# Reading the interface of a minibinder for a DUF2505 protein

The starting design is a 94-residue minibinder whose three helices all rest against its target, a DUF2505 domain-containing protein from Actinomycetota.

Target: MFLMTDSTILVAPRELKDQVERASRVLLCEASTADRLAEDITFCEINYGQGIYSWLEVITSDSETFNKISRSSLKLRLPSGRESVVINFDLSLPFAFLARTLHTQEKYGVTWSCDTEVISGNSRIASVNLKFDTSISPITNQKTVDALSTGLRVSLLEWNQLNKIASQFLLSEEILDES

Starting design: SRELRRAIKDYLDAADDVNDAFDDADEWREEAQNNGGGQEDWAELSAKFDRKKDKEKRAWDEVARVFRRERRRAGYSDDGAEAALMKLLRRARR

Modelled complex:
């Protein structure tokens, strides 16, 4: 009998944002980068799942790889006057870091597709095609509305791992032990 | 400086208020689970939390602004300023 399998916890989306931001700051992300990651991972967790999982996986990478992944969404741009663009990443990365920015593009009439089928936030993406398509309409995101109203269920194990890192935010190191 | 010490205190106080909001959310979460849907809309909980976070972010912007200005006056570049500020904040946390 397994005591910990499949446990979940109900959290407010803003709690998740705060914990990802703080945990990212512990891992030496600049404040602006940490804020963007918090938004990206929370959006992904709400809409695709495996946002927290993907963040936890990526923080085990070396700092160069983590920096590339955390900045990848900044490349997601269809230049003015272009009908389409293919954006290639130097590496394969979790969709969690792209999802929010891609969905934001839809508000401006830009559709997107990835080089592989997206089934969760952890789906690995190496390239994105952006295409102007005036026929699309933004759709109200019911999952976000539901999460704000009834809370967001996340893996308890992932939540605890995230919180363990976030709890180090602003801790006085060994200064108190030295006094 | 006196201005920097005040900005640090304001930021640390705001960060503590966010921690208190977490405690409130834990209490609400436990009550919601026991009562099968909660007594309060999660949107209201999020709004209360947002106010604390917005105050914290404004306090961060102020402490960062003051710290960078004082570093420049002392002849330091902006390189590594945020890391140095985080060390200072951790020391002040006691």
């Amino acid at each position: 009998m397994f005591l910990m399998t499949d446990s979940t916890i109900l959290v407010a989306p803003r709690e998740l944002k705060d914990q990802v931001e703080r945990a990212s700051r512990v891992l030496l992300c600049e404040a602006s980068t940490a804020d963007r990651l918090a938004e990206d991972i929370t959006f992904c967790e709400i809409n695709y799942g495996q946002g927290i999982y993907s963040w936890l996986e990526v923080i085990t990478s070396d700092s160069e790889t983590f920096n590339k992944i955390s900045r990848s969404s900044l490349k997601l741009r269809l230049p003015s006057g272009r009908e389409s663009v293919v954006i290639n990443f130097d590496l394969s990365l979790p969709f969690a870091f792209l999802a929010r920015t891609l969905h934001t593009q839809e508000k401006y009439g830009v559709t997107w597709s990835c080089d592989t089928e997206v089934i969760s936030g952890n789906s690995r993406i190496a390239s994105v095609n952006l295409k102007f398509d005036t026929s699309i309409s933004p759709i109200t995101n019911q999952k976000t509305v539901d999460a704000l109203s009834t809370g967001l269920r996340v893996s308890l194990l992932e939540w605890n791992q995230l919180n363990k890192i976030a709890s180090q935010f602003l801790l006085s190191e060994e200064i108190l032990d030295e006094s | 400086s006196r201005e920097l010490r005040r900005a640090i205190k304001d930021y640390l106080d705001a960060a503590d208020d966010v921690n208190d909001a977490f405690d409130d959310a834990d209490e609400w979460r436990e009550e919601a689970q026991n009562n099968g849907g909660g007594q309060e809309d999660w949107a209201e909980l999020s709004a209360k939390f947002d106010r604390k976070k917005d105050k914290e972010k404004r306090a961060w912007d102020e402490v960062a602004r003051v710290f960078r200005r004082e570093r420049r006056r002392a002849g330091y570049s902006d390189d590594g300023a945020e890391a140095a500020l985080m060390k200072l904040l951790r020391r002040a946390r006691r």

On the binder's first helix, Arg29 reaches target Leu10 and Glu15, while Ala15 and Asn19 meet target Arg22. On the second, Trp42 lies against target Ala12 and Gly151, and the binder's Phe49, Asp50 and Lys53 face a charged target helix bearing Arg14 and Asp18. The third helix covers a hydrophobic target loop at Phe169 and Leu170.

All structures and outcomes here are computed, and none has been confirmed by experiment. Each trial mutates the parent, meaning the best binder design so far, and is compared with it.

## Trial 1: Ser26, Trp49 and His56

Problem: Do serine in place of Asp26, tryptophan in place of Phe49 and histidine in place of Glu56 favour binding or disfavour it?

Solution: They strongly disfavour predicted binding, and no reliable placement emerges. Asp26 has no steady contact, but Phe49 lies against the charged target helix and Glu56 pairs with target Arg22. Disturbing either could be responsible.

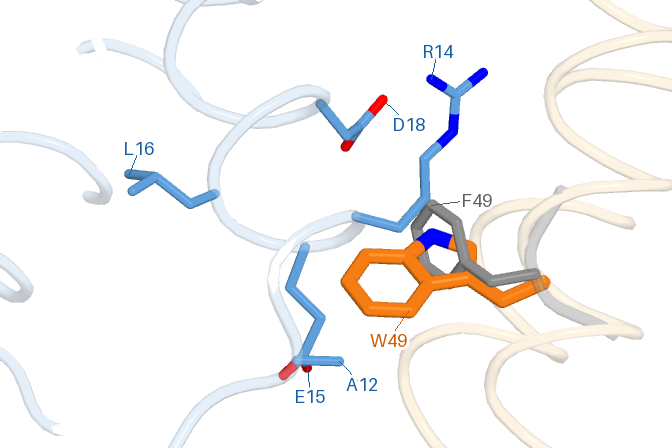
Tryptophan in place of Phe49, overlaid on the parent's pose near target Arg14, Glu15 and Asp18, with the old side chain gray, the new orange and the target's residues blue. Only one of the repeated predictions is pictured each time, with dashes for its possible hydrogen bonds; a bond that most other predictions lack is treated as absent in the text.

## Trial 2: Tyr49

Problem: Could you say whether tyrosine in place of Phe49 is favourable for binding?

Solution: It is predicted to be very unfavourable. The ring keeps its neighbours and adds a hydrogen bond to target Asp18, but binder Ala15 and Lys53 lose their links to target Arg22 and Glu21, respectively. Accommodating the hydroxyl may cost more than its bond returns.

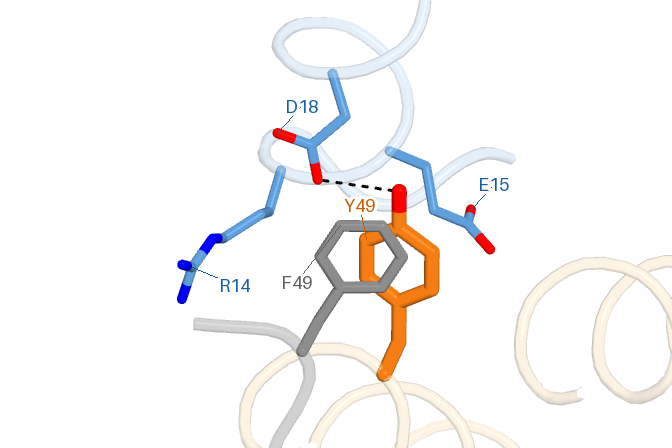
Tyrosine in place of Phe49, beside target Arg14, Glu15 and Asp18.

## Trial 3: Trp15, Trp19 and Tyr86

Problem: Are tryptophans in place of Ala15 and Asn19, with tyrosine in place of Met86, expected to enhance or reduce affinity?

Solution: They are expected to reduce it greatly. Both tryptophans reach target Leu170, but these positions lose their hydrogen bonds to target Arg22. Position 86 leaves target Phe169 for Arg25. The blame cannot be assigned to any one mutation.

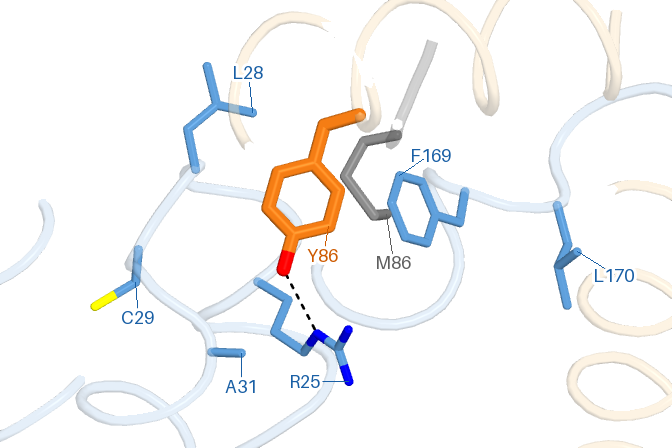
Tyrosine in place of Met86, with target Arg25, Phe169 and Leu170.

## Trial 4: Lys29, Thr46 and Leu94

Problem: Hypothetically, would lysine in place of Arg29, threonine in place of Ser46 and leucine in place of Arg94 make binding worse or better?

Solution: Much worse, by prediction, with no dependable pose. Lysine keeps the charge but may not reproduce arginine's simultaneous hold on target Glu15 and the Leu10 backbone. The other mutations, near target Ala12 and Leu176, could also contribute.

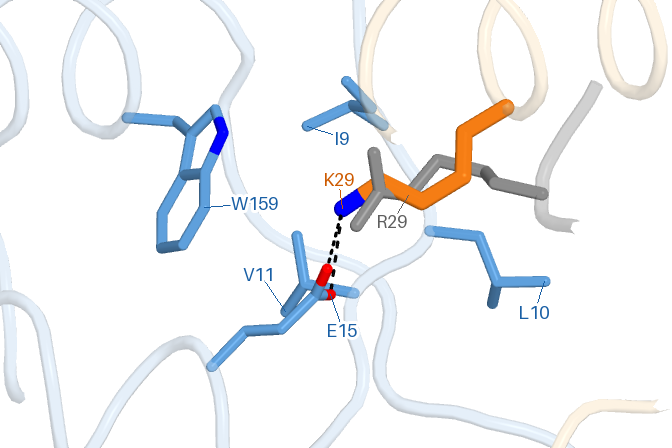
Lysine in place of Arg29, with target Ile9, Leu10 and Glu15.

## Trial 5: Tyr29

Problem: Does tyrosine in place of Arg29 favour binding or disfavour it?

Solution: It sharply disfavours modelled binding and leaves the binder's position uncertain. A neutral ring cannot form the salt bridge to target Glu15, which suggests that the arginine anchors this end of the first helix.

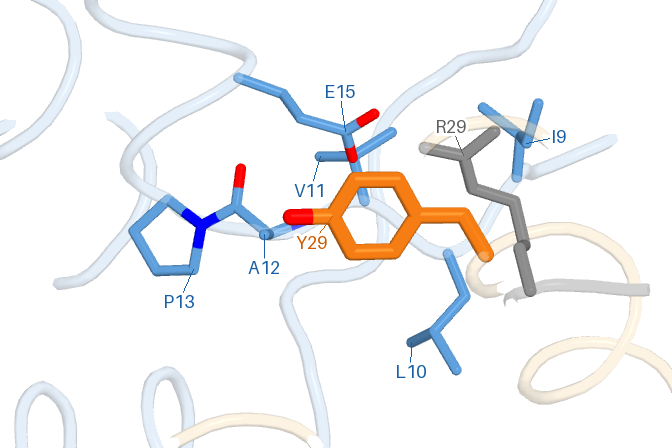
Tyrosine in place of Arg29, overlaid on the parent's pose near target Leu10 and Glu15.

## Trial 6: Arg82, Thr90 and Ala93

Problem: Are arginine in place of Glu82, threonine in place of Arg90 and alanine in place of Arg93 favourable changes?

Solution: No, they are computed to be highly unfavourable, and no convincing complex forms. The charge reversal would turn attraction to target Arg25 into repulsion, while the shorter side chains may uncover target Leu170. These effects are not separated.

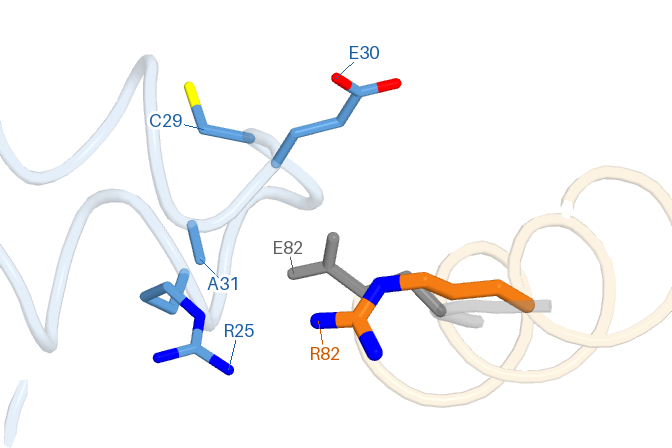
Arginine in place of Glu82, overlaid on the parent's pose near target Arg25, Glu30 and Ala31.

## Trial 7: Val49

Problem: Is valine in place of Phe49 expected to be affinity-enhancing or affinity-reducing?

Solution: It is expected to be strongly reducing, with no trustworthy pose. Valine is hydrophobic too, but probably too short to cover the carbon portions of target Arg14, Glu15 and Asp18 as the flat ring does.

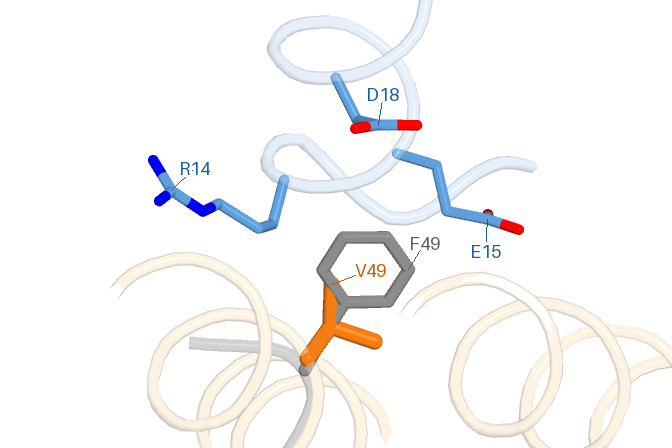
Valine in place of Phe49, overlaid on the parent's pose near target Arg14, Glu15 and Asp18.

## Trial 8: Glu86

Problem: Would glutamate in place of Met86 make this a worse binder or a better one?

Solution: A far worse one, as predicted. Position 86 trades its contact with target Phe169 for a salt bridge to target Arg25. The binder shifts, and its Arg90 leaves target Leu170. Covering the hydrophobic loop seems worth more than the new charge pair.

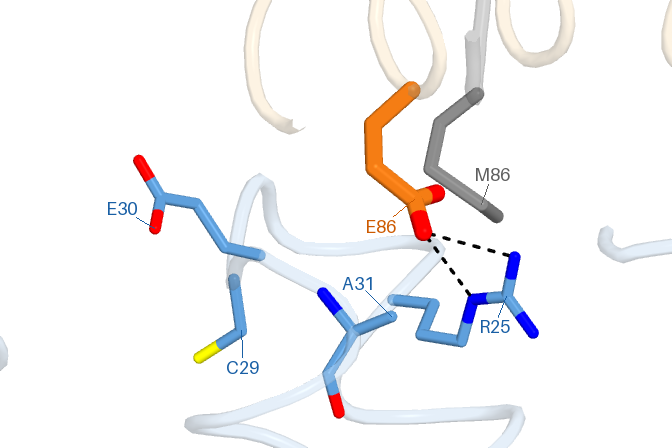
Glutamate in place of Met86 near target Arg25 and Glu30, with the parent overlaid on the new pose.

## Trial 9: Met29, Met91 and Val93

Problem: Do methionines in place of Arg29 and Arg91, with valine in place of Arg93, favour binding or disfavour it?

Solution: They heavily disfavour predicted binding, and the binder cannot be placed reliably. Arg91 has no steady partner, whereas Arg93 touches target Leu170. Losing Arg29's polar bonds is a plausible cause, given trial 5, but is not isolated here.

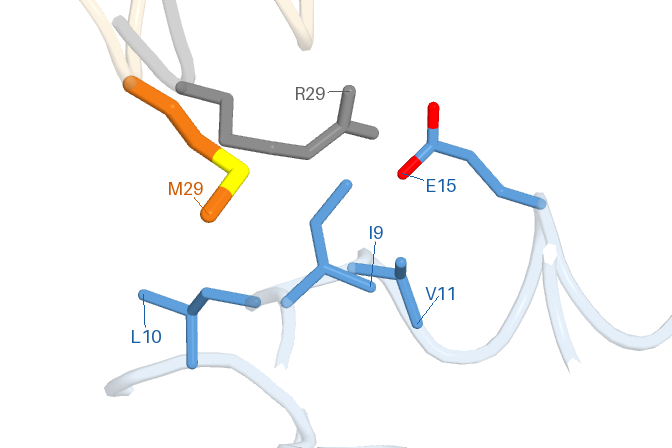
Methionine in place of Arg29, overlaid on the parent's pose near target Ile9, Leu10 and Glu15.

## Trial 10: Val91

Problem: Could you say whether valine in place of Arg91 is a favourable change?

Solution: It is modelled as very unfavourable. This previously idle position now touches target Phe169, but the binder shifts and its Arg90 loses target Leu170, as in trial 8. A new hydrophobic contact may draw the binder into a poorer arrangement.

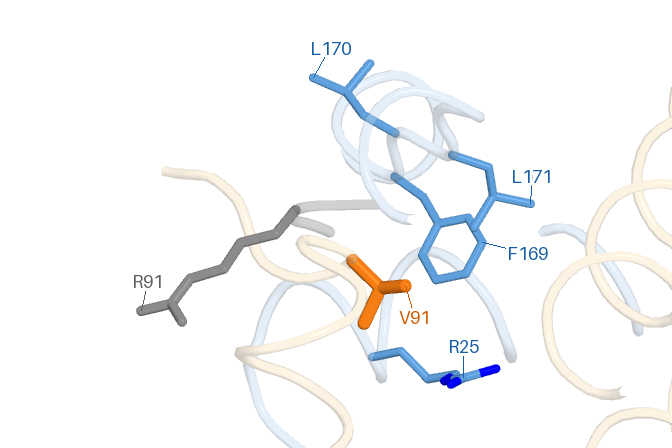
Valine in place of Arg91 near target Phe169 and Leu170, with the parent overlaid on the new pose.

## Trial 11: Phe29, Val42 and Arg57

Problem: Should phenylalanine in place of Arg29, valine in place of Trp42 and arginine in place of Lys57 enhance affinity or reduce it?

Solution: A large reduction is expected, without a credible pose. The mutations remove the charge facing target Glu15, shrink the cover over target Ala12 and Gly151, and reshape the partner of target Glu21 and Asp35. Any of these could matter.

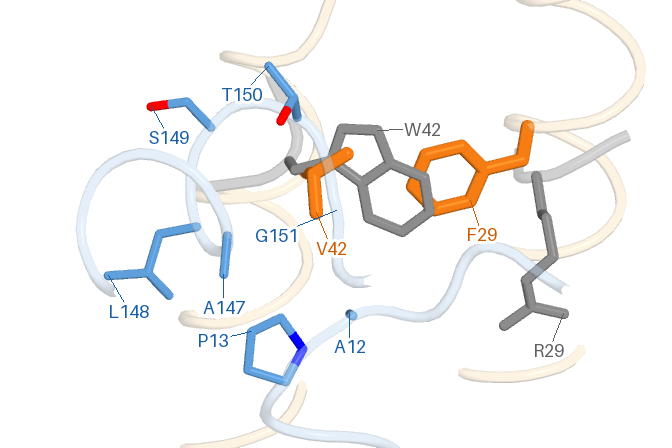
Valine in place of Trp42 and phenylalanine in place of Arg29, overlaid on the parent's pose near target Ala12 and Gly151.

## Trial 12: His42, Tyr43 and Glu60

Problem: Hypothetically, would histidine in place of Trp42, tyrosine in place of Ala43 and glutamate in place of Trp60 worsen or improve binding?

Solution: Computed binding is much worse, and the placement is unresolved. Ala43 makes no steady contact, so suspicion falls on losing the broad rings of Trp42, by target Ala12, and Trp60, on target Arg25 and Ala31.

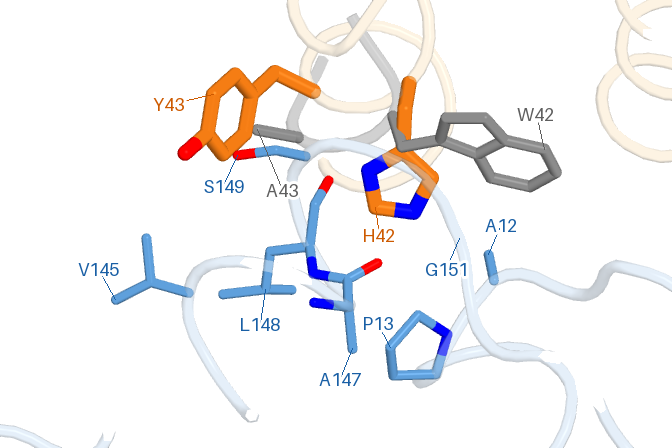
Histidine in place of Trp42 and tyrosine in place of Ala43, overlaid on the parent's pose near target Ala12 and Leu148.

## Trial 13: Glu50

Problem: Does glutamate in place of Asp50 favour binding or disfavour it?

Solution: It strongly disfavours predicted binding, leaving no reliable pose. Asp50 forms a salt bridge with target Arg14. Glutamate carries the same charge one carbon farther out, so this pairing appears sensitive to length.

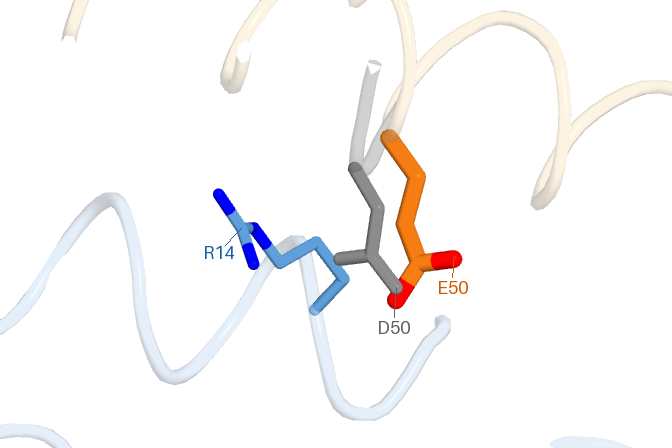
Glutamate in place of Asp50, with target Arg14.

## Trial 14: Leu15

Problem: Is leucine in place of Ala15 a favourable change for binding?

Solution: Yes, it is predicted to be highly favourable. Position 15 exchanges a backbone hydrogen bond to target Arg22 for contact with target Phe169, and binder Met86 gains target Leu170. Better hydrophobic packing apparently outweighs the losses, which include binder Glu56's salt bridge to target Arg22. This variant becomes the parent.

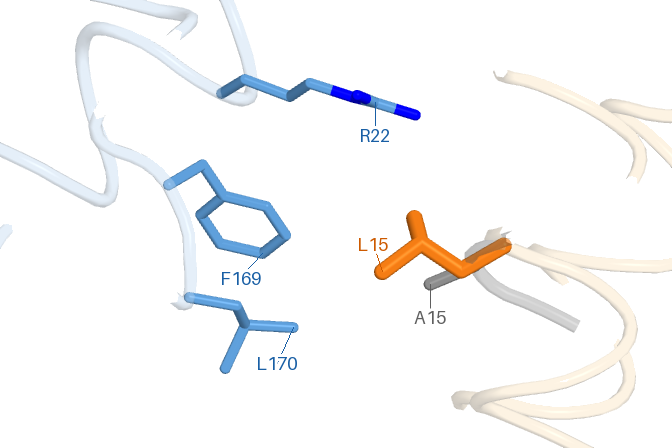
Leucine in place of Ala15, with target Arg22, Phe169 and Leu170.

## Trial 15: Lys22, Phe25 and Phe42

Problem: Are lysine in place of Phe22 and phenylalanines in place of Ala25 and Trp42 expected to enhance or reduce affinity?

Solution: They are expected to enhance it. Where Phe22 lies against target Glu15, Gln19 and Trp159, lysine bonds with target Asp18 and Gln19, despite the like charge of target Arg22 nearby. Phe25 covers target Ala12 and Glu15, where alanine hardly reaches. Phe42 stays on target Ala12 and Gly151, while binder Trp28 takes up target Val11. No mutation earns the credit alone, and all three carry forward.

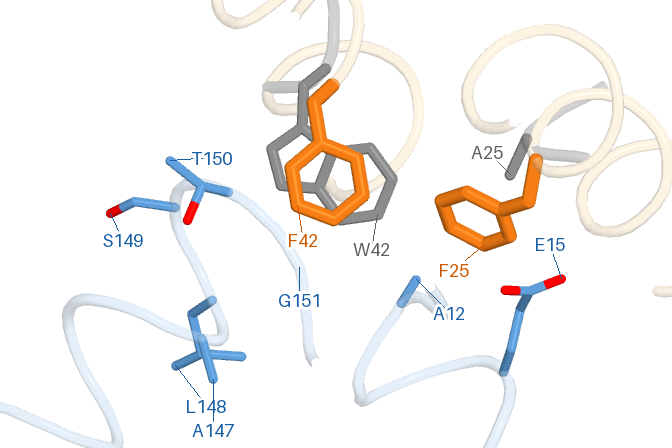
Phenylalanines in place of Trp42 and Ala25 near target Ala12, Glu15 and Gly151, with the earlier binder overlaid on the new pose.

## Trial 16: Leu25, Tyr49 and Tyr60

Problem: Would leucine in place of Phe25, with tyrosines in place of Phe49 and Trp60, make binding worse or better?

Solution: Worse, in the prediction. Leu25 only grazes target Glu15, and Tyr60 scarcely meets target Arg25. Tyr49 hydrogen-bonds to target Asp18, while binder Lys22 switches from that residue to target Glu15. Thinner packing and rearranged polar bonds may both contribute, and the parent stays.

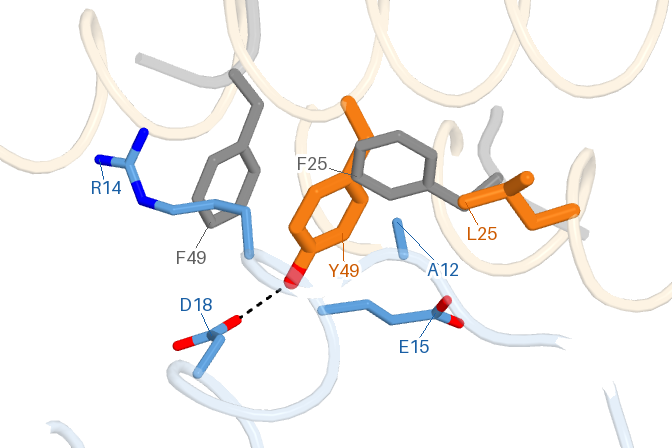
Tyrosine in place of Phe49 and leucine in place of Phe25, with target Ala12, Arg14, Glu15 and Asp18.

## Trial 17: Val11

Problem: Does valine in place of Tyr11 favour binding or disfavour it?

Solution: It greatly disfavours modelled binding. Tyrosine merely brushes target Arg25, Phe169 and Leu170, and valine brushes target Leu171, so direct contacts hardly explain the drop. Binder Trp60 and Arg90 also lose some packing, hinting at a supporting role for the ring.

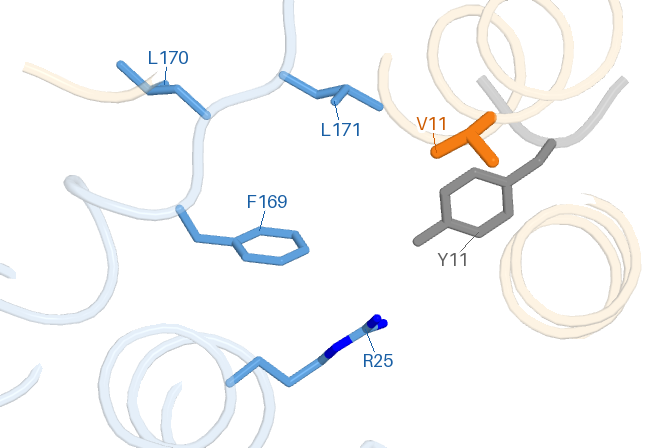
Valine in place of Tyr11, with target Arg25, Phe169, Leu170 and Leu171.

## Trial 18: Trp25

Problem: Could you say whether tryptophan in place of Phe25 is favourable?

Solution: It is predicted to be about neutral, neither favourable nor harmful. Either ring rests on target Ala12 and Glu15, so the extra bulk seems to add little. The parent keeps phenylalanine.

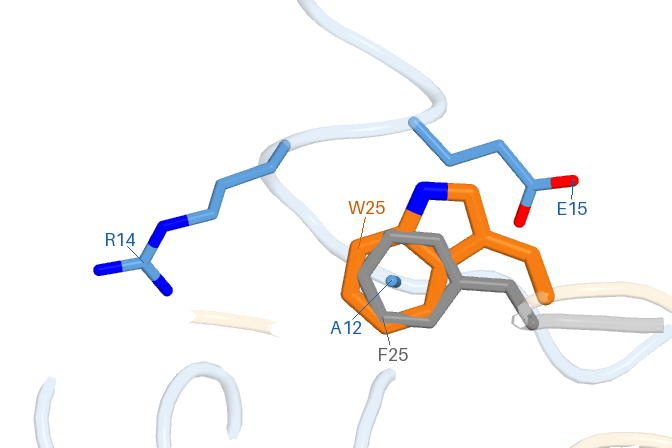
Tryptophan in place of Phe25, with target Ala12, Arg14 and Glu15.

## What this target wants from a binder

The best design overall is that of trial 15, which carries Leu15, Lys22, Phe25 and Phe42. Its interface is confidently modelled, and its predicted binding is far better than the starting design's.

Final design: SRELRRAIKDYLDALDDVNDAKDDFDEWREEAQNNGGGQEDFAELSAKFDRKKDKEKRAWDEVARVFRRERRRAGYSDDGAEAALMKLLRRARR

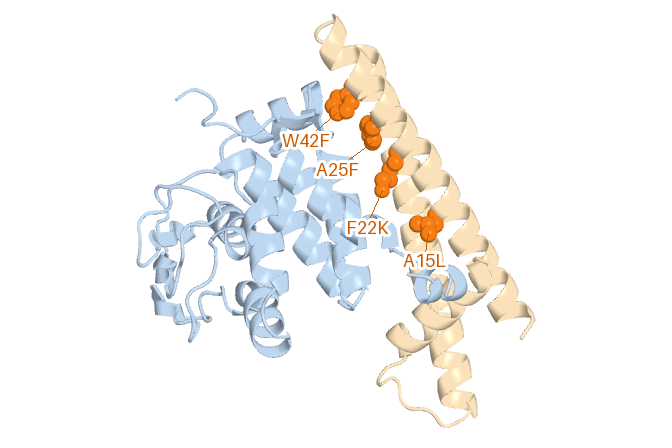
The whole final complex, with the target pale blue, the binder pale orange and side chains that differ from the start as orange spheres.

At the target's Phe169 and Leu170, the predictions favour medium-sized hydrophobic side chains: the binder's Leu15, the clearest single gain, and Met86, with the ring of Tyr11 nearby. Along the charged target helix they favour an exact fit, with Arg29 for target Glu15 and the neighbouring Leu10 backbone, Asp50 for target Arg14, and Phe49 across target Arg14 and Asp18.

Evidence from grouped mutations is less certain, but supports Lys22 facing target Asp18, aromatic rings at binder positions 25 and 42 around target Ala12, and Trp60 and Glu82 near target Ala31. Phenylalanine and tryptophan serve about equally at position 25.

The predictions argue against replacing the binder's Arg29, lengthening Asp50, shrinking Tyr11, or making Phe49 smaller or more polar. They also discourage glutamate at binder position 86 and valine at 91, whose new contacts come with a shift that takes Arg90 off target Leu170.